Substitutions in a minibinder against ribosomal RNA large subunit methyltransferase H

The target was bacterial ribosomal RNA large subunit methyltransferase H.

Target sequence: MRMQLLMIGKTRRPEMRAIIDDYVNRIRRSCAIEILEVRDAEAALKKLEANRAATAILLDADGRSFDSNAFAKWLGELRDRGTRQVIFICGNADGFPESLRERVSQRISLSAMTLSHELVRAVLAEQIYRAFAILSGSPYPK

Starting binder sequence: MSAAERRARYRRLARALLEFFKRPDAQSEQGDRDEDALFRRYGVSPGSREFIAIFTDVRQEES

The two are predicted to dock like this:
Amino acid sequence: MRMQLLMIGKTRRPEMRAIIDDYVNRIRRSCAIEILEVRDAEAALKKLEANRAATAILLDADGRSFDSNAFAKWLGELRDRGTRQVIFICGNADGFPESLRERVSQRISLSAMTLSHELVRAVLAEQIYRAFAILSGSPYPK
Amino acid sequence: MSAAERRARYRRLARALLEFFKRPDAQSEQGDRDEDALFRRYGVSPGSREFIAIFTDVRQEES
Repeated sequence: MRMQLLMIGKTRRPEMRAIIDDYVNRIRRSCAIEILEVRDAEAALKKLEANRAATAILLDADGRSFDSNAFAKWLGELRDRGTRQVIFICGNADGFPESLRERVSQRISLSAMTLSHELVRAVLAEQIYRAFAILSGSPYPK
Repeated sequence: MSAAERRARYRRLARALLEFFKRPDAQSEQGDRDEDALFRRYGVSPGSREFIAIFTDVRQEES
């Protein structure tokens, strides 16, 4: 299983970009993962069209809510059923236009409230890293 | 500062951030500046893995 963090808009704060990169590098020990930054939602749609086989998921406050154990179980189920690629779509401060919401049916939430878009990206990366620690039965190092 | 004192400070910041994000205007240019000010007030970098992990723990406790 390969993963992509598809970010609509750049992560502008240097410390946020650094922590996201650190988590992604750590995740690579368990799973192929990359970050792709695109300018806007239209560019995100073009990426999804070029990769129609991928399982695409929106990070949306109204999506299915997970705690860490449930998220790890769900990610493990995607892997176990032979999912080739998962794309997590991270929005910007403007949210997601209807064209993107209509195209991507799966939505997950990492918080009951809307976090800043850059903090959401860091939380997602941390949760993926934690998920692989849970799935392998390894202690989670902070 | 002790590790216990640092973790307590991180938890206080995490709760302050979760309260801050309840504001309708948190997702604005001024909201971004106010978020940065909270990090500075607590002397915490958002680039800390320990902080991000603790923030995630507090978020789940608050949900």

All structures and binding outcomes here were computed predictions, and none was measured experimentally.

Step 1 made Asp32Ser in the binder's second helix and was predicted to be harmless. Neither side chain kept a stable contact with the target, so removing the charge apparently cost nothing. The starting sequence remained the template, meaning the best design so far, on which each step was built and against which it was judged.

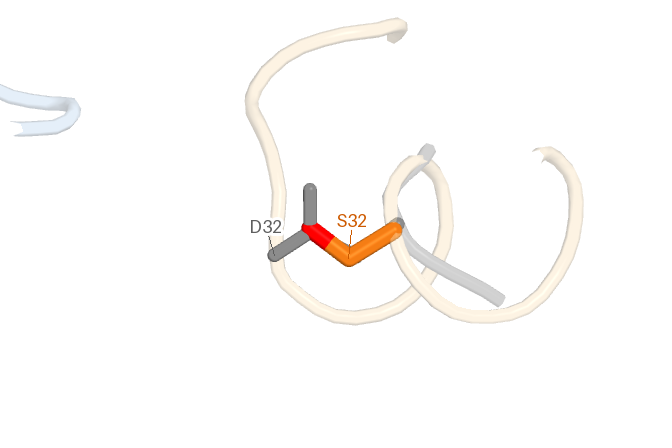
Asp32Ser, with the old side chain in gray and the new in orange; target residues, otherwise blue, are too distant to appear. Throughout, dashed lines are the polar contacts of just the one model drawn; some don't hold up in repeat predictions, and the text doesn't count them.

Step 2, Asp36Glu in the same helix, left predicted binding about the same. Aspartate had formed a salt bridge with target Arg13, whereas the longer glutamate only grazed it, and binder Gln60 lost its hydrogen bond to target Gln127. These losses seemed tolerable, but the substitution was not kept.

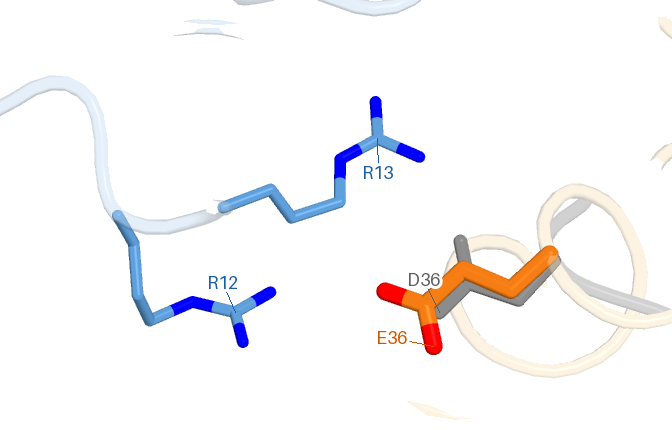
Asp36Glu beside target Arg12 and Arg13.

Step 3 combined Phe21Gln/Lys22Leu/Glu35Asp/Asp36Gln and was predicted to weaken binding greatly. In the first helix, Phe21 had rested against target Met113, Leu115, Ser116 and Leu119. Glutamine instead met Thr114, through a backbone hydrogen bond, and Leu115. Binder Leu22 scarcely reached target Met113, and positions 35 and 36 lost their salt bridges to target Arg13. Poorer hydrophobic coverage and lost charge pairing were both plausible causes, and the template stayed.

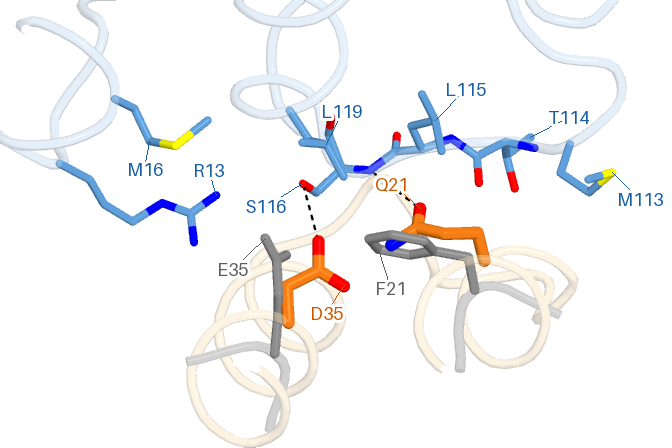
Phe21Gln and Glu35Asp with target residues including Arg13, Thr114, Leu115, Ser116 and Leu119.

Step 4, Asp36Glu/Ala53Tyr/Arg59Met/Gln60Thr, was neutral in the calculation. Binder Glu36 held the salt bridge to target Arg13 this time. In the third helix, Tyr53 added packing against target Arg130, Met59 stayed against target Leu110 and Ser111 without arginine's hydrogen bond, and Thr60 gave up glutamine's contacts with target Asp67, Ser68 and Gln127. Gains and losses may have cancelled, or each may have been small. None was carried forward.

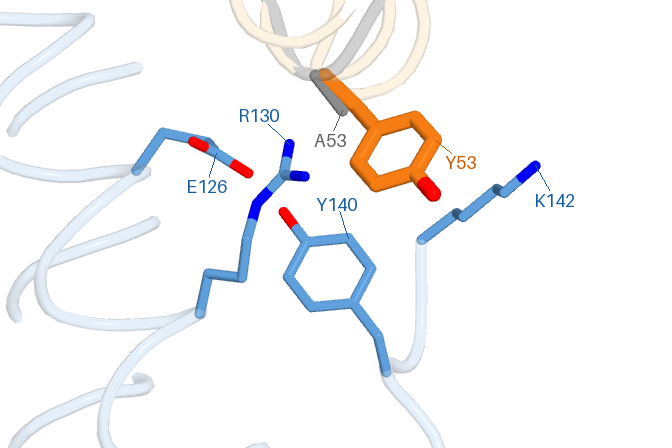
Ala53Tyr with target Glu126, Arg130, Tyr140 and Lys142.

Step 5 introduced Thr56Val in the third helix, which was predicted to strengthen binding. Threonine had hydrogen-bonded to target Glu126 and leaned on Gln127, while valine settled against target Val123. The two side chains are similar in size, but valine has a methyl in place of the hydroxyl. Burying a hydroxyl means stripping away its water, and the hydrogen bond may not have repaid that cost. This design became the template.

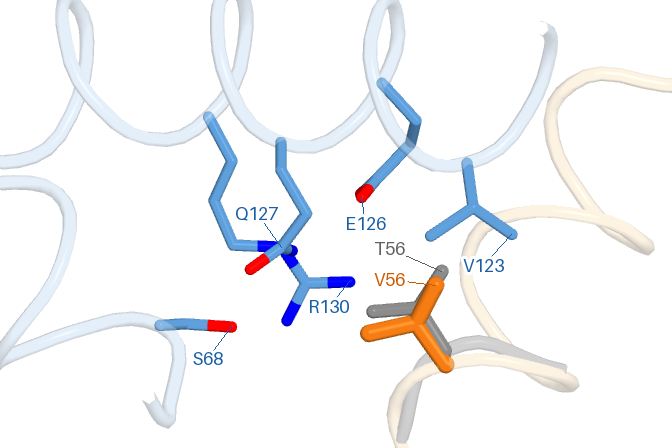
Thr56Val among target Ser68, Val123, Glu126, Gln127 and Arg130.

In step 6, Phe21Leu was strongly disfavored by the calculation. The binder's aromatic ring had spanned target Leu115, Ser116 and Leu119, but leucine reached only Leu115. Hydrophobic character alone therefore seemed insufficient, and this patch probably needed the breadth of the ring. Phe21 was retained.

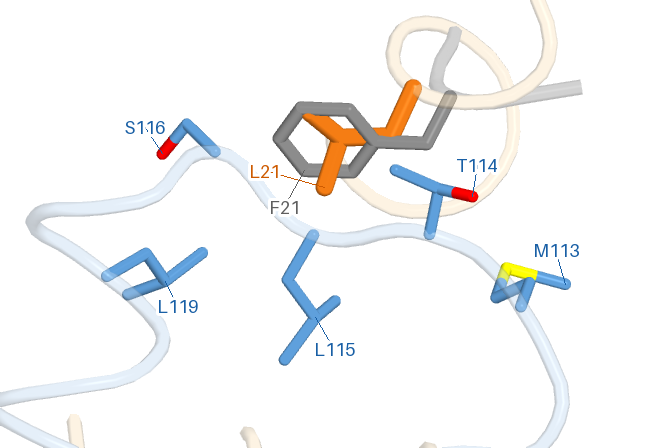
Phe21Leu facing target Met113, Thr114, Leu115, Ser116 and Leu119.

Step 7, Arg59Ala in the third helix, was predicted to be helpful. In this template, arginine had hydrogen-bonded to target Ser111 and lain against Ala112. Alanine only brushed Ser111, while binder Gln60 regained its hydrogen bond to target Gln127 and binder Gln27 slipped off target Thr114. Holding a long, charged side chain in place may have cost more than it returned, though the contacts did not settle this. Ala59 joined Val56 in the template.

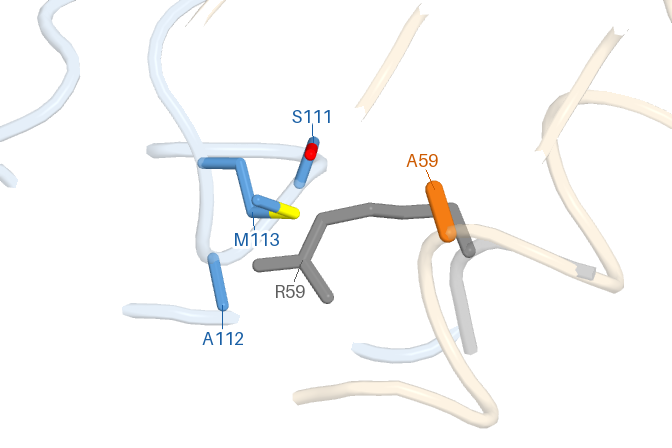
Arg59Ala next to target Ser111, Ala112 and Met113.

Step 8 tried Asp32Ser on the updated template, with no appreciable change in predicted binding. The binder's aspartate had been at the very edge of target Arg12 and Arg13, and serine made no lasting contact. Mere nearness of opposite charges seemed to be worth little, and the template was unchanged.

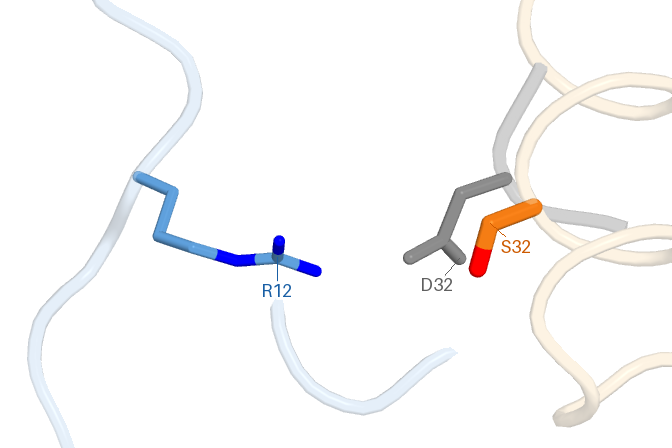
Asp32Ser near target Arg12.

Step 9 made Leu18Ile/Glu35Asp/Pro46Ser/Val56Glu, a set predicted to be very harmful. Binder Ile18 lost touch with target Met113, and loop residue Ser46 kept target Met16 but not Glu15. Binder Asp35 preserved the links to target Arg13 and Ser116. At position 56, glutamate left target Val123 and hydrogen-bonded to Ser111. A charge beside that nonpolar surface was plausibly costly, but the blame could not be divided, and the set was dropped.

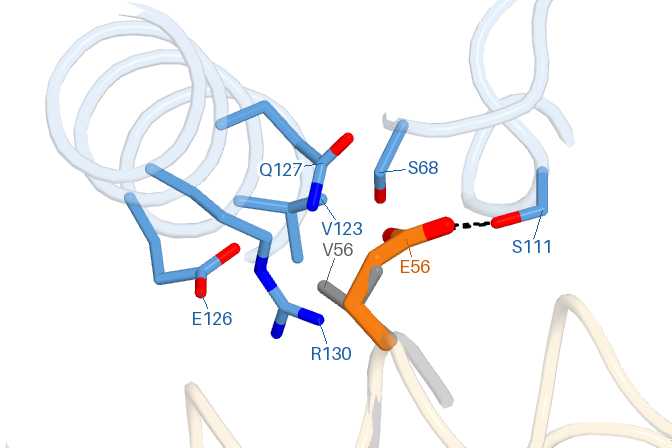
Val56Glu with target residues including Ser111, Val123, Glu126 and Gln127.

Step 10, Ser45Asn in the loop before the third helix, was predicted to be harmless. Both residues only skimmed target Glu15, consistent with a peripheral site that accepts either polar group. Binder Pro46 lost its packing against Glu15 without evident penalty. The template kept serine.

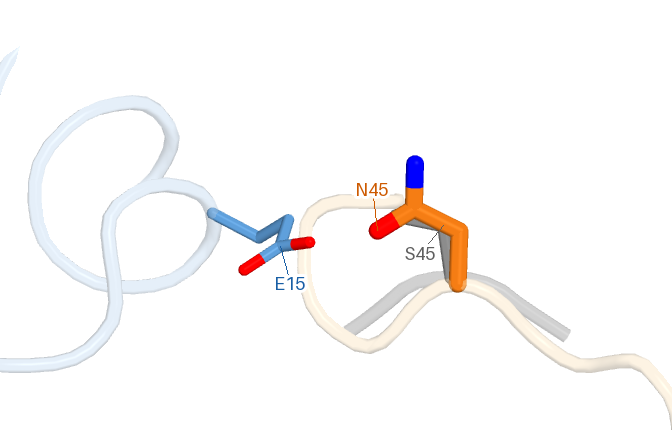
Ser45Asn beside target Glu15.

In step 11, Arg41Glu/Ser48Asp/Ile54Val/Val56Thr was predicted to weaken binding. Binder positions 41, 48 and 54 had little or no target contact before or after. Thr56 lay against target Val123 and Gln127 as valine had, and binder Ala53 came away from target Lys142. A penalty for restoring the hydroxyl would agree with step 5, although the other substitutions could have acted through the binder's fold or charge. None was adopted.

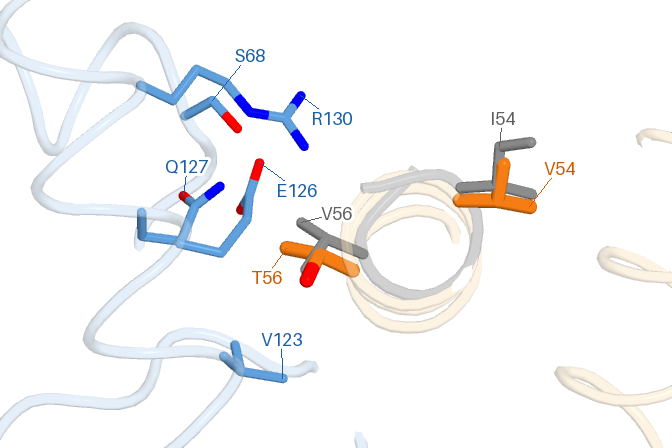
Val56Thr and Ile54Val with target Ser68, Val123, Glu126, Gln127 and Arg130.

Step 12 placed Arg9Leu in the first helix, and the calculation was indifferent to it. Neither residue engaged the target, which probably explained why exchanging a charged side chain for a hydrophobic one mattered so little. Arg9 stayed.

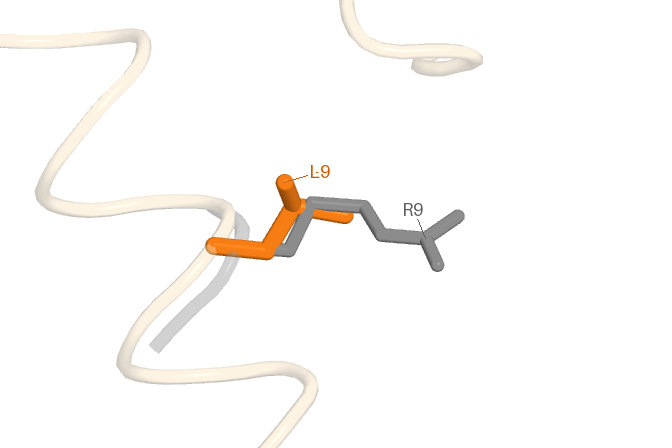
Arg9Leu, with no target residue near enough to be drawn.

Step 13, Pro46Asp/Glu50Arg/Phe55Leu/Ser63Val, was heavily disfavored. Binder Pro46 had sat against target Glu15 and Met16, whereas aspartate paired with target Arg13 but came close to the like charge of Glu15. In the third helix, Phe55 had covered target Leu115, Leu119 and Val123, while leucine hardly reached Leu119. Binder positions 50 and 63 stayed against target Lys142 and Ala112, respectively. The changes at 46 and 55 were the likelier causes, though neither was isolated, and the template stood.

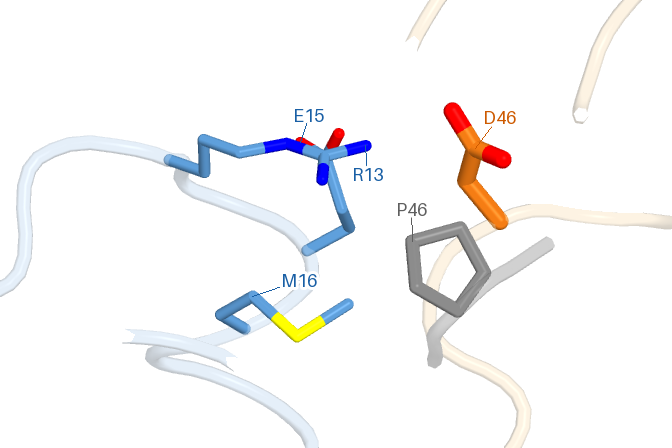
Pro46Asp with target Arg13, Glu15 and Met16.

Step 14 made Glu35Ala in the second helix and was predicted to be harmful. Glutamate had linked separate target loops, through a salt bridge to Arg13 and a hydrogen bond to Ser116. Alanine could supply neither, which suggested that this carboxylate made a useful contribution. Glu35 was retained.

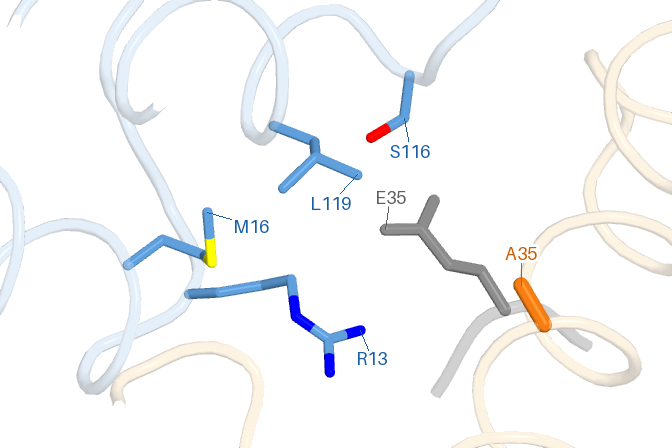
Glu35Ala with target Arg13, Met16, Ser116 and Leu119.

With Phe55Ala in step 15, predicted binding weakened sharply. All of the ring's packing against target Leu115, Leu119 and Val123 disappeared, and binder Ile52 also parted from target Tyr23. A methyl group presumably left that hydrophobic surface uncovered, which would also fit leucine's poor reach in step 13. The template kept Phe55.

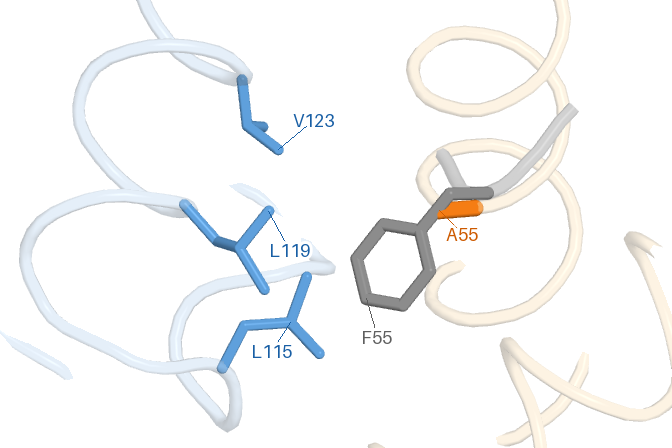
Phe55Ala opposite target Leu115, Leu119 and Val123.

Step 16 combined Asp36Asn/Arg49Lys/Phe55Trp/Val56Ala and was strongly disfavored by the calculation. Binder Asn36 lost the salt bridge to target Arg13, while Lys49 preserved the one to target Asp22. Despite its size, binder Trp55 met only target Leu115, and Ala56 made just glancing contact around target Val123. Shape may have mattered more than bulk here, but no single substitution could be held responsible. All were discarded.

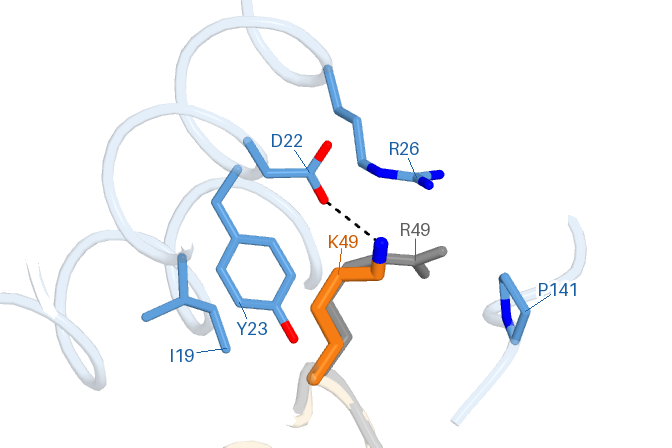
Arg49Lys with target Ile19, Asp22, Tyr23, Arg26 and Pro141.

Step 17 combined Asp32Ser/Phe39Tyr/Ser45Asn/Glu62Leu and was favored by the calculation. Binder Ser32 now hydrogen-bonded to target Arg13, including through the backbone. The other new residues made only light contact: Tyr39 with target Met16 and Leu119, Asn45 with target Glu15, and Leu62 with target Met113. Asp32Ser and Ser45Asn had each been neutral alone, so the gain may have come from the other two or from the combination. All four entered the template.

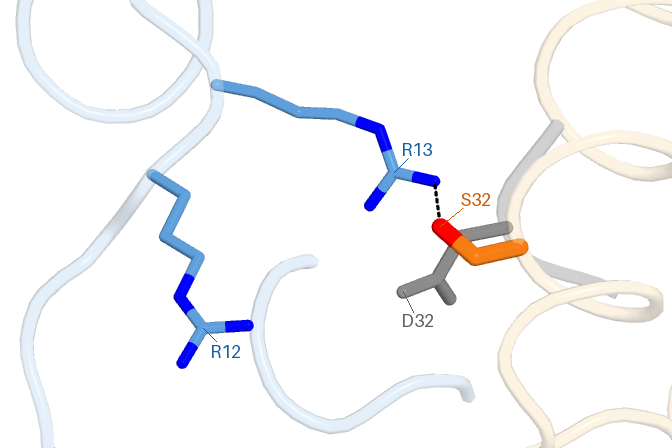
Asp32Ser with target Arg12 and Arg13.

Step 18, Val56Trp, was predicted to be very harmful. Where valine had rested on target Val123, tryptophan also reached target Leu110, Ser111 and Gln127 and hydrogen-bonded to Ser68. However, backbone hydrogen bonds were lost between binder Ala53 and target Arg130, and between binder Gln60 and target Ser68. The large ring probably disturbed the seating of the helix despite its added contacts. Valine stayed.

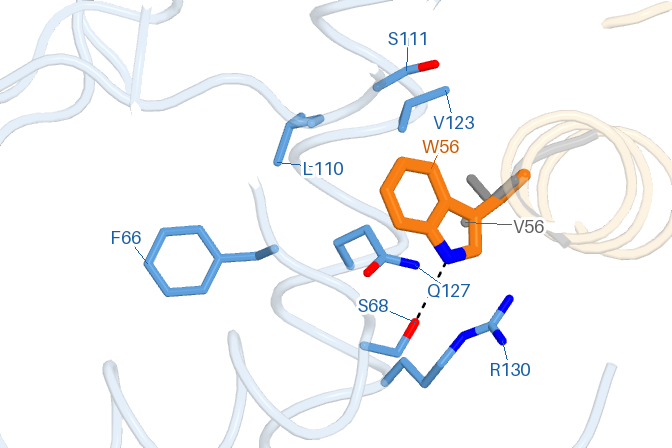
Val56Trp among target residues including Ser68, Leu110, Ser111, Val123 and Gln127.

In step 19, Val56Asn was predicted to weaken binding. Asparagine kept the contact with target Val123, added Gln127 and hydrogen-bonded to Glu126, much as the original threonine had. Once again, that bond apparently failed to pay for burying a polar group, and the substitution was not kept.

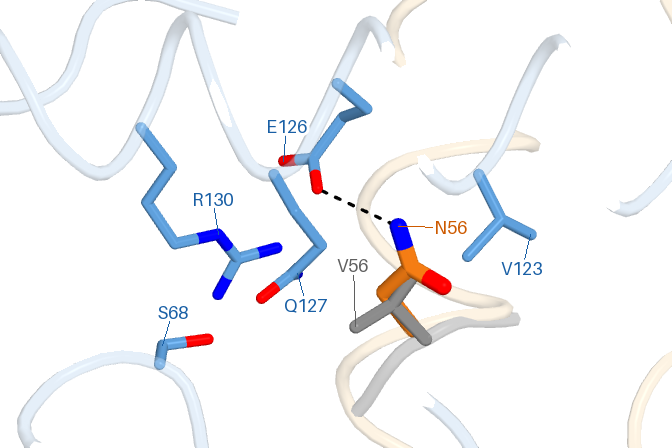
Val56Asn with target Ser68, Val123, Glu126, Gln127 and Arg130.

The best design overall was the template from step 17, carrying Asp32Ser/Phe39Tyr/Ser45Asn/Thr56Val/Arg59Ala/Glu62Leu. The calculation favored it over the start by a wide margin and modelled its interface with confidence.

Final binder sequence: MSAAERRARYRRLARALLEFFKRPDAQSEQGSRDEDALYRRYGVNPGSREFIAIFVDVAQELS

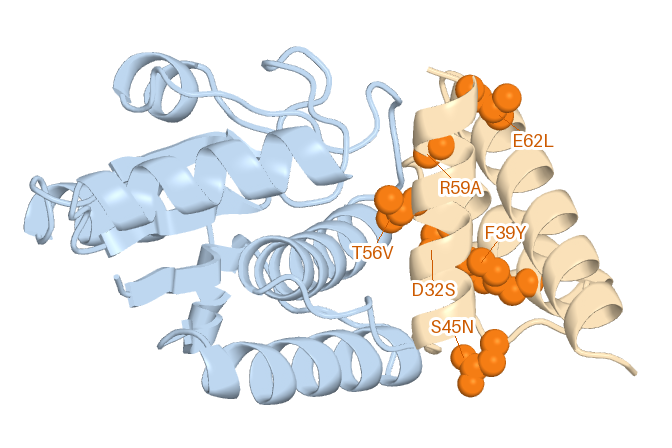
The final complex, with the target in pale blue, the binder in pale orange and side chains that differ from the start as orange spheres.

Above all, the predictions favored a binder that covered the target's hydrophobic Leu115, Leu119 and Val123. Phenylalanine at binder positions 21 and 55 served this role, and shrinking either carried a large penalty. Position 56 did best with compact, nonpolar valine. Polar threonine and asparagine were disfavored there even when they formed hydrogen bonds, and bulky tryptophan was strongly disfavored.

Around that core, the predictions favored an acidic residue at binder position 35, reaching target Arg13 and Ser116, and alanine over arginine at 59. Binder Ser32, Tyr39, Asn45 and Leu62 were supported only as a group. The final model also placed binder Leu18 against target Met113, Pro46 against target Met16 and Ile52 against target Tyr23. It paired binder Arg49 with target Asp22, Asp57 with target Arg130, and Gln60 with target Ser68 and Gln127, though none of these positions was tested alone. The changes the calculation most clearly argued against were trimming either phenylalanine, removing the carboxylate at 35, and putting polarity or bulk at 56.